# Designing a minibinder for ATP phosphoribosyltransferase

The target is ATP phosphoribosyltransferase from Thermotoga neapolitana, the enzyme that begins histidine biosynthesis.

Target sequence: MLKLAIPKGRLEEKVMELLKKAGYTFQKESSILREGEDVTCFMVRPFDVPTYLTYGVADIGFCGTDVLLEKETSLIQPFFIPTNVSRMVLAGPKGKKIPEGEKRIATKFPNITRRYCESRGWHCKIIPLKGSVELAPIAGLSDLIVDITETGRTLRENDLEVLDEIFIIRTHVVVNPVSYRTKREEVISFLEKLQEVMKNDNHEKSHR

The starting binder has 75 residues: MRLSSREIFERLLEESPSFSELAEGDVEEILEEFPDDSEEEFEAFLEEFAKRKGYSARFLKQMLDNFRVYKDIFG

Predicted starting complex, target first:
């Protein structure tokens, strides 16, 4: 019996669709729990997926690159699944220069932002927020932001522009190393079934 | 068809965020000095390489764990 941590929100439908295509069925479903013969799914907040895995409650989960890099976990991420691609970016008000001295940066991702600043040799004051990061430069809280974007539309609507692309965000399959050792056959069988579904989907798309 | 250890490493560089902290020059060095298809030789090589370059034990463990899982699927 495998236990899965499934991110609620925009990824939920895609992940559950993938599981159903892989042959997993669910006999009992609620907003927080989906139970099948071979797997049980915990429907959790995206930022909590690594916690459920690290503490051994879940064996396998699905998690964005942003969450994995922000949480600095020791989890296994062997491959990603096909979802819409997004980007972690540095952004700021159109036409304004990056300050030469200390840079005030608002973000939901303080650890990613800290490492980015270190890699650039920047002196940064990191201002952690839980949401509405685009408001920070408008309100004068920060000079810059580090945030996720897909098309850049929300940034442009707020007179912000992308200044640097930090990394591409994908949705990863994530495995607890303890579960890989103790439930190896079940874990590998699950991963193989996912890969088979993804391989068939790519084949069908290439024929179009 | 089974993938070689080199092919697995190359795919992990593309697909796994655990490998994103390898410096670009270190990636090039690993690929240039890549041992033959013995799994034991590759893991020993990575262990020695990571210690020589100063990568943390946690990072080395993540690389090896991902390599082993990927090998179980495709190797």

The site centres on a target loop, T73 to F80, and nearby helical residues including Y180, R181, R184 and L191. All structures and binding outcomes here are computational estimates, and none has been measured. Each variant carries mutations in the incumbent, the best binder so far.

## E15V/D65I

Problem. Consider E15V/D65I. Does it raise, lower or preserve predicted binding?

Solution. It lowers it. Binder E15 in helix 1 rests on target F80, and binder D65 in helix 5 on target I76. Hydrophobic replacements might seem to suit those partners, but the variant cannot be placed reliably, leaving the cause unclear.

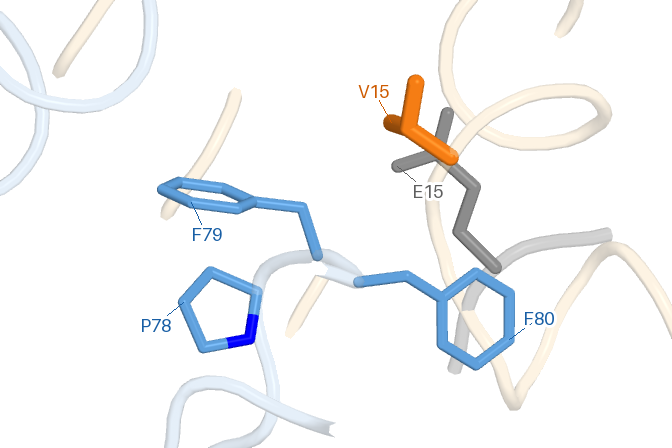
E15V beside target P78, F79 and F80, with the old side chain gray, the new one orange and target residues blue. Throughout, dashed lines are the polar contacts of just the one model drawn; the text follows the consensus of the predictions, so the two can differ.

## L12M/E15D/D72N

Problem. How does L12M/E15D/D72N look for binding?

Solution. Poor; predicted binding deteriorates, and no dependable pose emerges. In the incumbent, L12 in helix 1 grazes target P78, while D72 in helix 5 hydrogen-bonds to target Y180 and forms a salt bridge with target R184. Neutralizing the aspartate may hurt, although either helix 1 mutation could contribute.

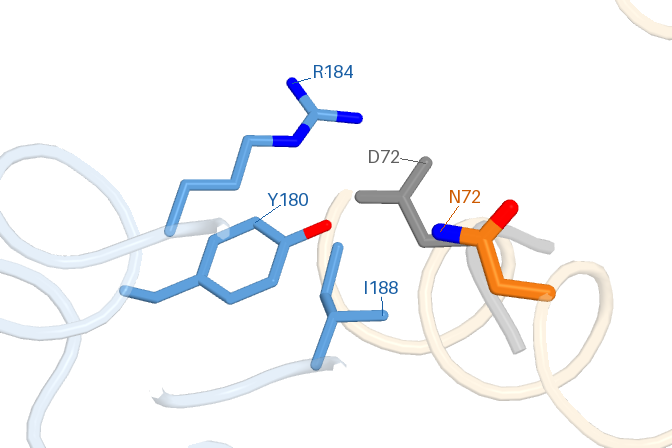
D72N with target Y180, R184 and I188.

## N66I

Problem. Does the N66I variant hold the target more tightly?

Solution. Seemingly not; its predicted grip loosens and its placement becomes uncertain. Binder N66 in helix 5 lies against target I76 and hydrogen-bonds to the backbone of target Q77. Isoleucine's side chain cannot supply that bond, which probably explains the loss.

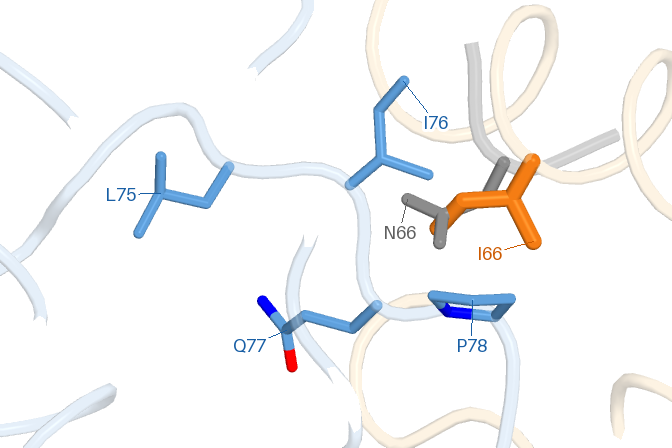
N66I with target L75, I76, Q77 and P78.

## E21F

Problem. Does E21F make this a weaker binder?

Solution. Not weaker; it is predicted to be stronger, in fact. Binder E21 in helix 2 has no lasting contact, whereas phenylalanine settles against target L69, plausibly burying more hydrophobic surface. E21F is carried forward.

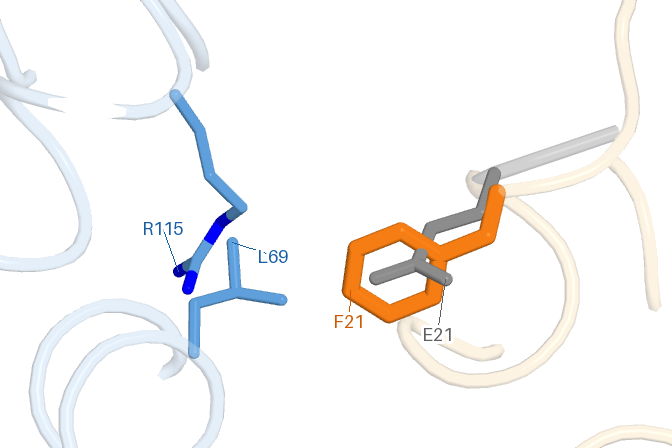
E21F with target L69 and R115.

## Q62H/G75Q

Problem. Does Q62H/G75Q sacrifice binding strength?

Solution. No, computed strength improves, and both mutations stay. In helix 5, binder Q62 hydrogen-bonds to the target backbone at T73 and L75; histidine bonds at S74 instead. Binder S16 also shifts its bond from the backbone of target Q77 to the side chain. The binder's terminal residue 75 makes no steady contact either way, so H62 is the likelier contributor, though it is not isolated.

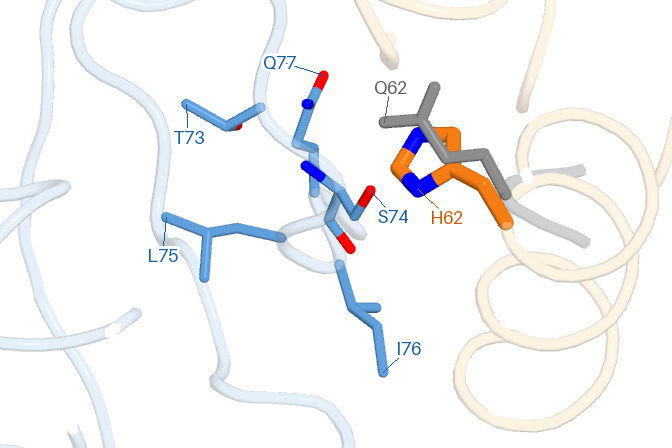
Q62H with target T73, S74 and L75.

## S16N

Problem. Consider S16N. Does predicted binding rise, fall or hold?

Solution. It falls sharply. In the binder loop after helix 1, asparagine replaces serine's bond to target Q77 with packing and a bond to that residue's backbone. Meanwhile, binder S18 loses its backbone bond to target Q77, and binder E15 loses target F79 and H172. The longer side chain seems to disturb its neighbours.

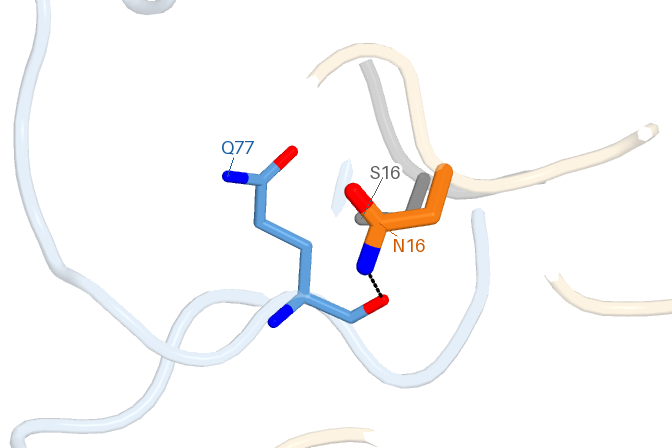
S16N with target Q77.

## E15I/S16N/I73F

Problem. How does E15I/S16N/I73F look for binding?

Solution. Very poor; predicted binding deteriorates greatly, with no reliable pose. The incumbent's E15 touches target F79, F80 and H172, and its I73 in helix 5 nestles against target P78, F79 and L191. Phenylalanine might crowd that patch, but S16N is already damaging alone.

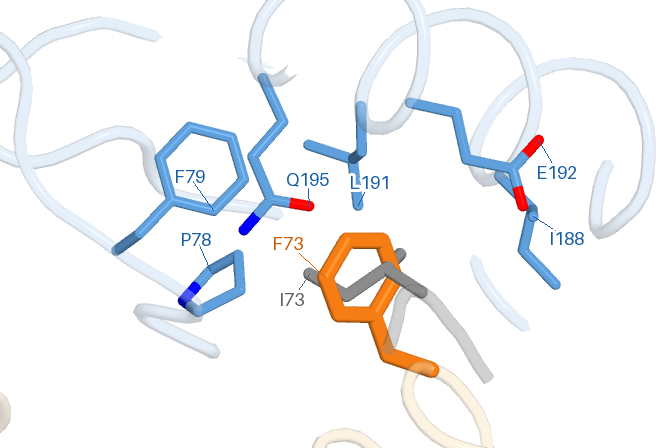
I73F with target P78, F79 and L191.

## S16Q/D72W

Problem. Does the S16Q/D72W variant hold on more tightly?

Solution. Seemingly not; its modelled grip loosens drastically, and no convincing complex forms. Glutamine lengthens the side chain facing target Q77, while tryptophan removes the charge paired with target R184 and adds bulk near target I188. Either could be responsible.

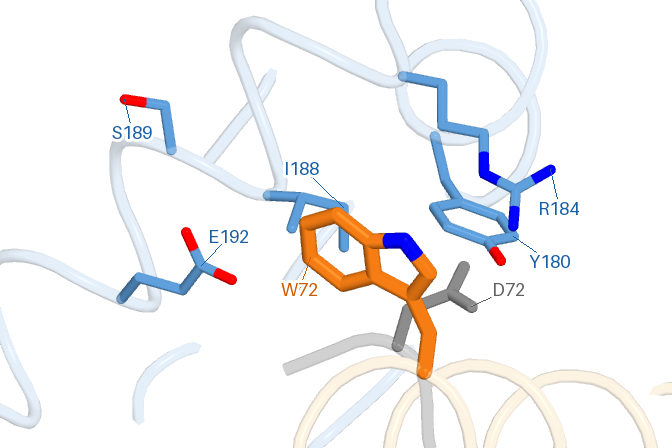
D72W, laid onto the incumbent's pose, with target Y180, R184 and I188.

## S16H/P17H/V69G

Problem. Might S16H/P17H/V69G make this a weaker binder?

Solution. Yes, far weaker in the prediction, and without a trustworthy pose. Binder P17 in helix 2 normally fits against target T65, L69, Q77 and H172, and binder V69 in helix 5 against target I76, P78 and Y180. The histidines may crowd the first patch, while glycine gives up packing at the second and may loosen the helix.

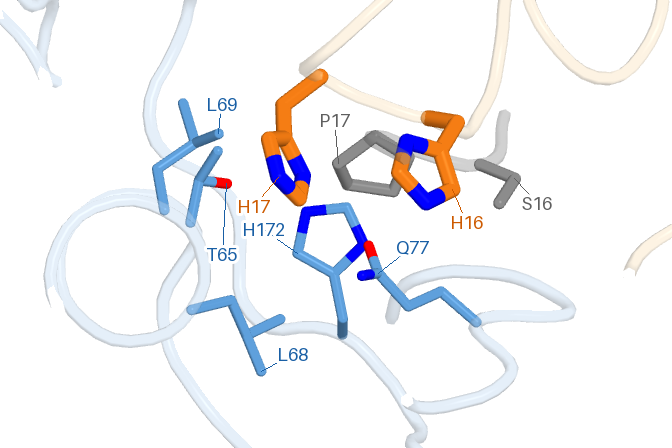
P17H and S16H with target T65, L69, Q77 and H172.

## S16T/K61E

Problem. Does S16T/K61E sacrifice binding strength?

Solution. No, predicted strength improves, and both mutations are kept. Threonine packs against target Q77 where serine made a hydrogen bond. In helix 5, glutamate replaces a positive charge near target R181 and forms a salt bridge with it, as binder D65 now does too. Relief of repulsion is a plausible reason, but the mutations are not separated. Binder E15 again loses target F79 and H172, suggesting those contacts are dispensable.

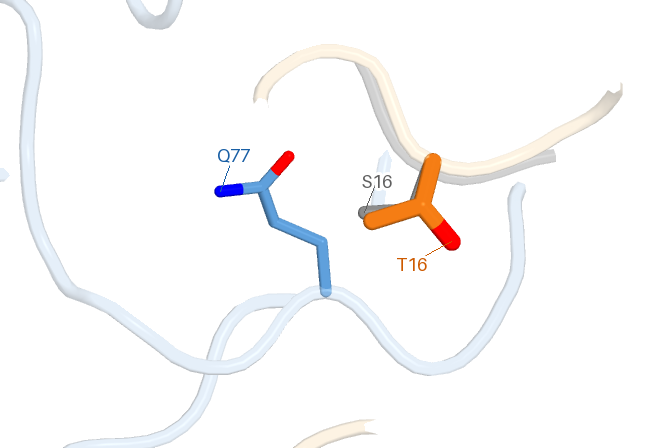
S16T with target Q77.

## I73L

Problem. Consider I73L. Does it raise, lower or preserve predicted binding?

Solution. It roughly preserves it. Leucine retains target F79 and L191 and adds I188, while binder E15 loses target F80. Either aliphatic side chain seems to suit this patch, and the incumbent keeps I73.

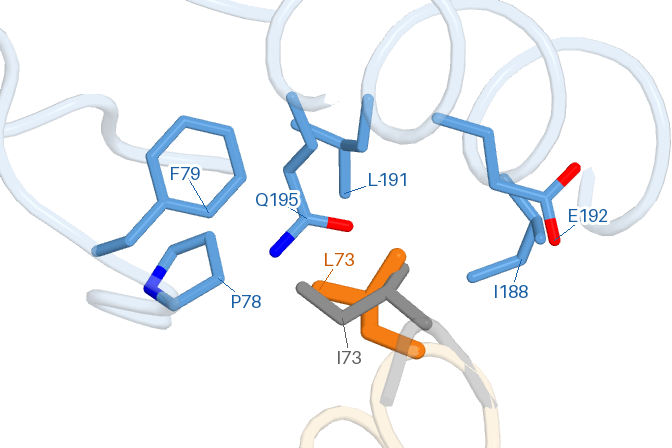
I73L with target F79, I188 and L191.

## H62Q/R68F

Problem. How does H62Q/R68F look for binding?

Solution. Very poor; computed binding drops steeply. Glutamine moves the hydrogen bonding from the backbone of target S74 back to T73 and L75, and binder T16 gains a bond to the backbone of target Q77. Binder residue 68 in helix 5 only brushes target Y180 either way. These modest shifts do not explain so large a loss.

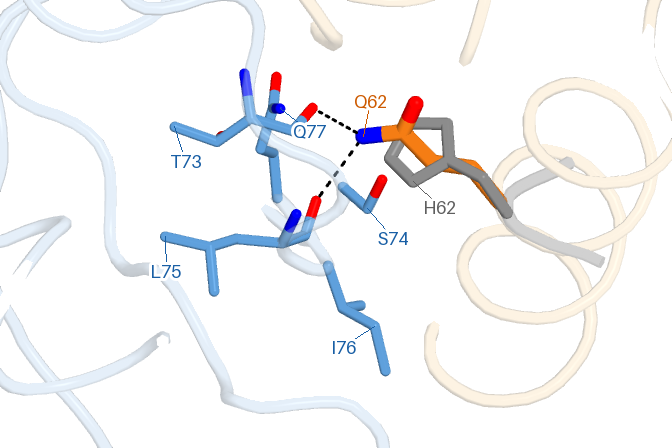
H62Q with target T73, S74 and L75.

## S20K/F21I/H62Q

Problem. Does the S20K/F21I/H62Q variant grip more tightly?

Solution. Seemingly not; its predicted grip loosens. In helix 2, S20K loses a glancing contact with target L69, and F21I gives up the ring's packing against target L69, E72 and R115. Binder Q62 resumes its earlier backbone partners, and binder S18 loses a bond to target Q77. Any of these changes could contribute.

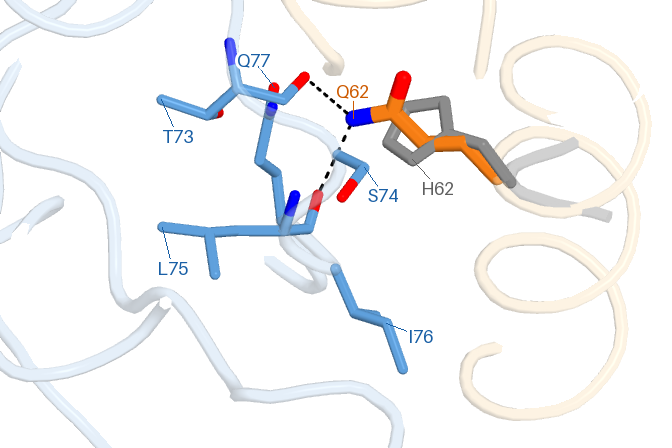
H62Q beside target residues T73 to Q77.

## F21E

Problem. Would F21E make this a weaker binder?

Solution. Yes, it is predicted to be weaker. Glutamate abandons target L69, E72 and R115. Binder T16 gains a bond to the backbone of target Q77, and binder V69 and I73 gain packing against target P78, apparently without compensating. This lone reversal supports the ring's value.

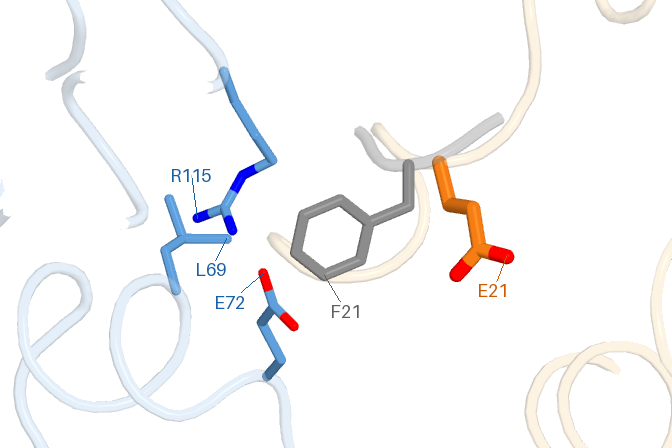
F21E with target L69, E72 and R115.

## S5N/E61Y/R68Y

Problem. Does S5N/E61Y/R68Y sacrifice binding strength?

Solution. No, modelled strength improves, and all three mutations join the incumbent. Binder residue 5 in helix 1 has no lasting contact before or after. E61Y surrenders the salt bridge to target R181 without finding another partner, and binder Y68 merely skims target Y180, as arginine did. The contacts do not explain the gain.

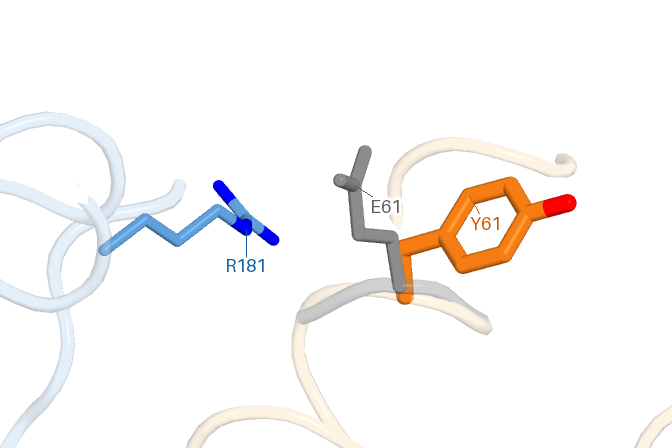
E61Y with target R181.

## T16A

Problem. Consider T16A. Does predicted binding rise, fall or hold?

Solution. It falls. Threonine sits against target Q77, which alanine scarcely reaches. Although binder I73 picks up target P78, alanine appears too small for this loop position and lacks the hydroxyl that serine and threonine share.

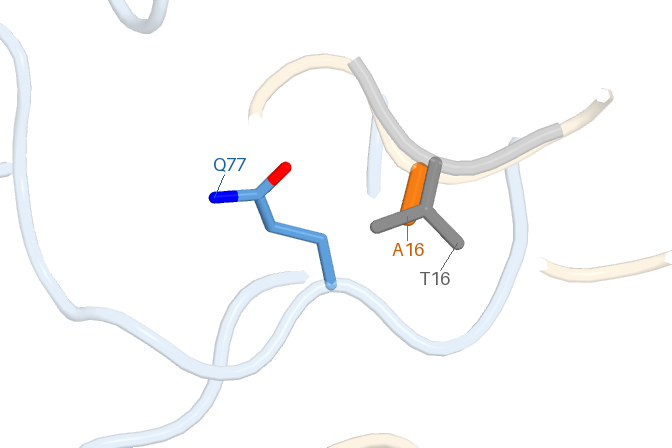
T16A with target Q77.

## F34V/K51R

Problem. How does F34V/K51R look for binding?

Solution. Unremarkable, with predicted binding about unchanged. Binder positions 34, in a loop, and 51, in helix 4, make no persistent target contact before or after, which probably explains the indifference. Neither mutation is kept.

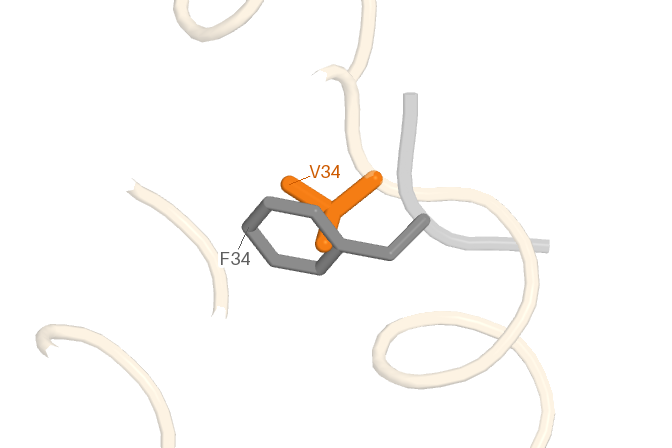
F34V, with no target residue close enough to draw.

## H62S/V69M

Problem. Does the H62S/V69M variant hold on more tightly?

Solution. Seemingly not; its predicted grip stays similar. Serine still touches target S74 but loses the hydrogen bond. Methionine keeps valine's partners and reaches target V175 and L191. The backbones of binder Y68 and M69 now bond to target Y180, while binder I73 loses target F79. Gains and losses may cancel, and the incumbent stands.

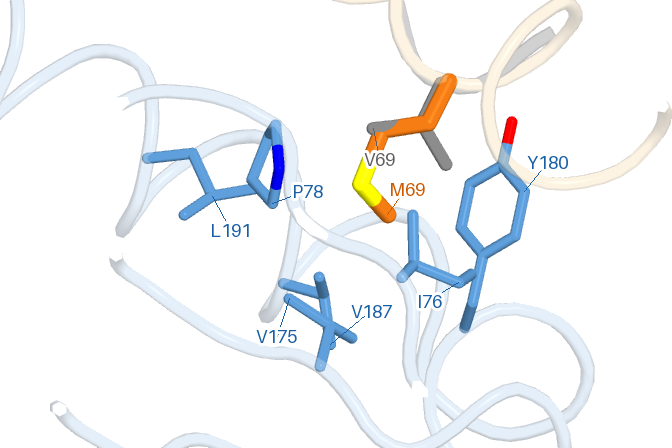
V69M with target I76, P78, V175, Y180 and L191.

## What this target wants

The best design carries S5N/S16T/E21F/K61Y/Q62H/R68Y/G75Q. It has a confidently modelled interface and is predicted to bind far better than the start.

Final sequence: MRLSNREIFERLLEETPSFSFLAEGDVEEILEEFPDDSEEEFEAFLEEFAKRKGYSARFLYHMLDNFYVYKDIFQ

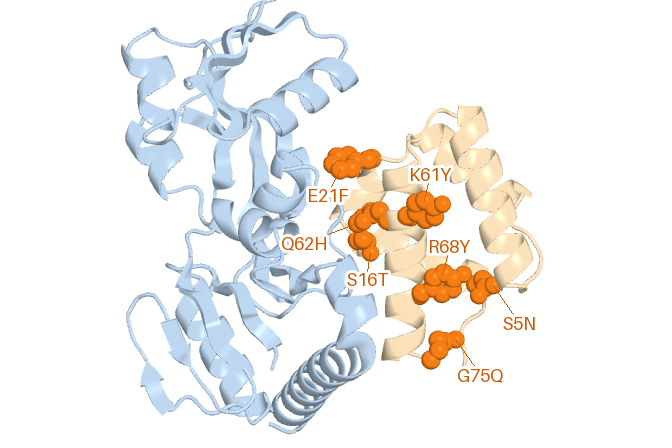
The final complex, with the target pale blue, the binder pale orange and side chains that differ from the start as orange spheres.

The predictions favor a binder that engages target Q77 from both helix 5 and the start of helix 2. Binder N66 bonds to its backbone, S18 adds hydrogen bonding, and P17 packs against it. Binder position 16 does best with a small hydroxyl-bearing residue, threonine or serine. Phenylalanine at binder position 21, covering target L69, E72 and R115, is the best-supported gain, having been tested alone in both directions.

Along binder helix 5, the predictions favor histidine at 62 beside target S74, aliphatic side chains at 69 and 73 for the hydrophobic surface around target I76, F79 and L191, and aspartate at 72 facing target Y180 and R184. Binder position 61 seems not to need a salt bridge, though a positive charge near target R181 is probably best avoided. Most of these preferences rest on combined mutations and are less certain.

The clearest predicted liabilities in the binder are asparagine or alanine at 16, isoleucine at 66, and losing the ring at 21.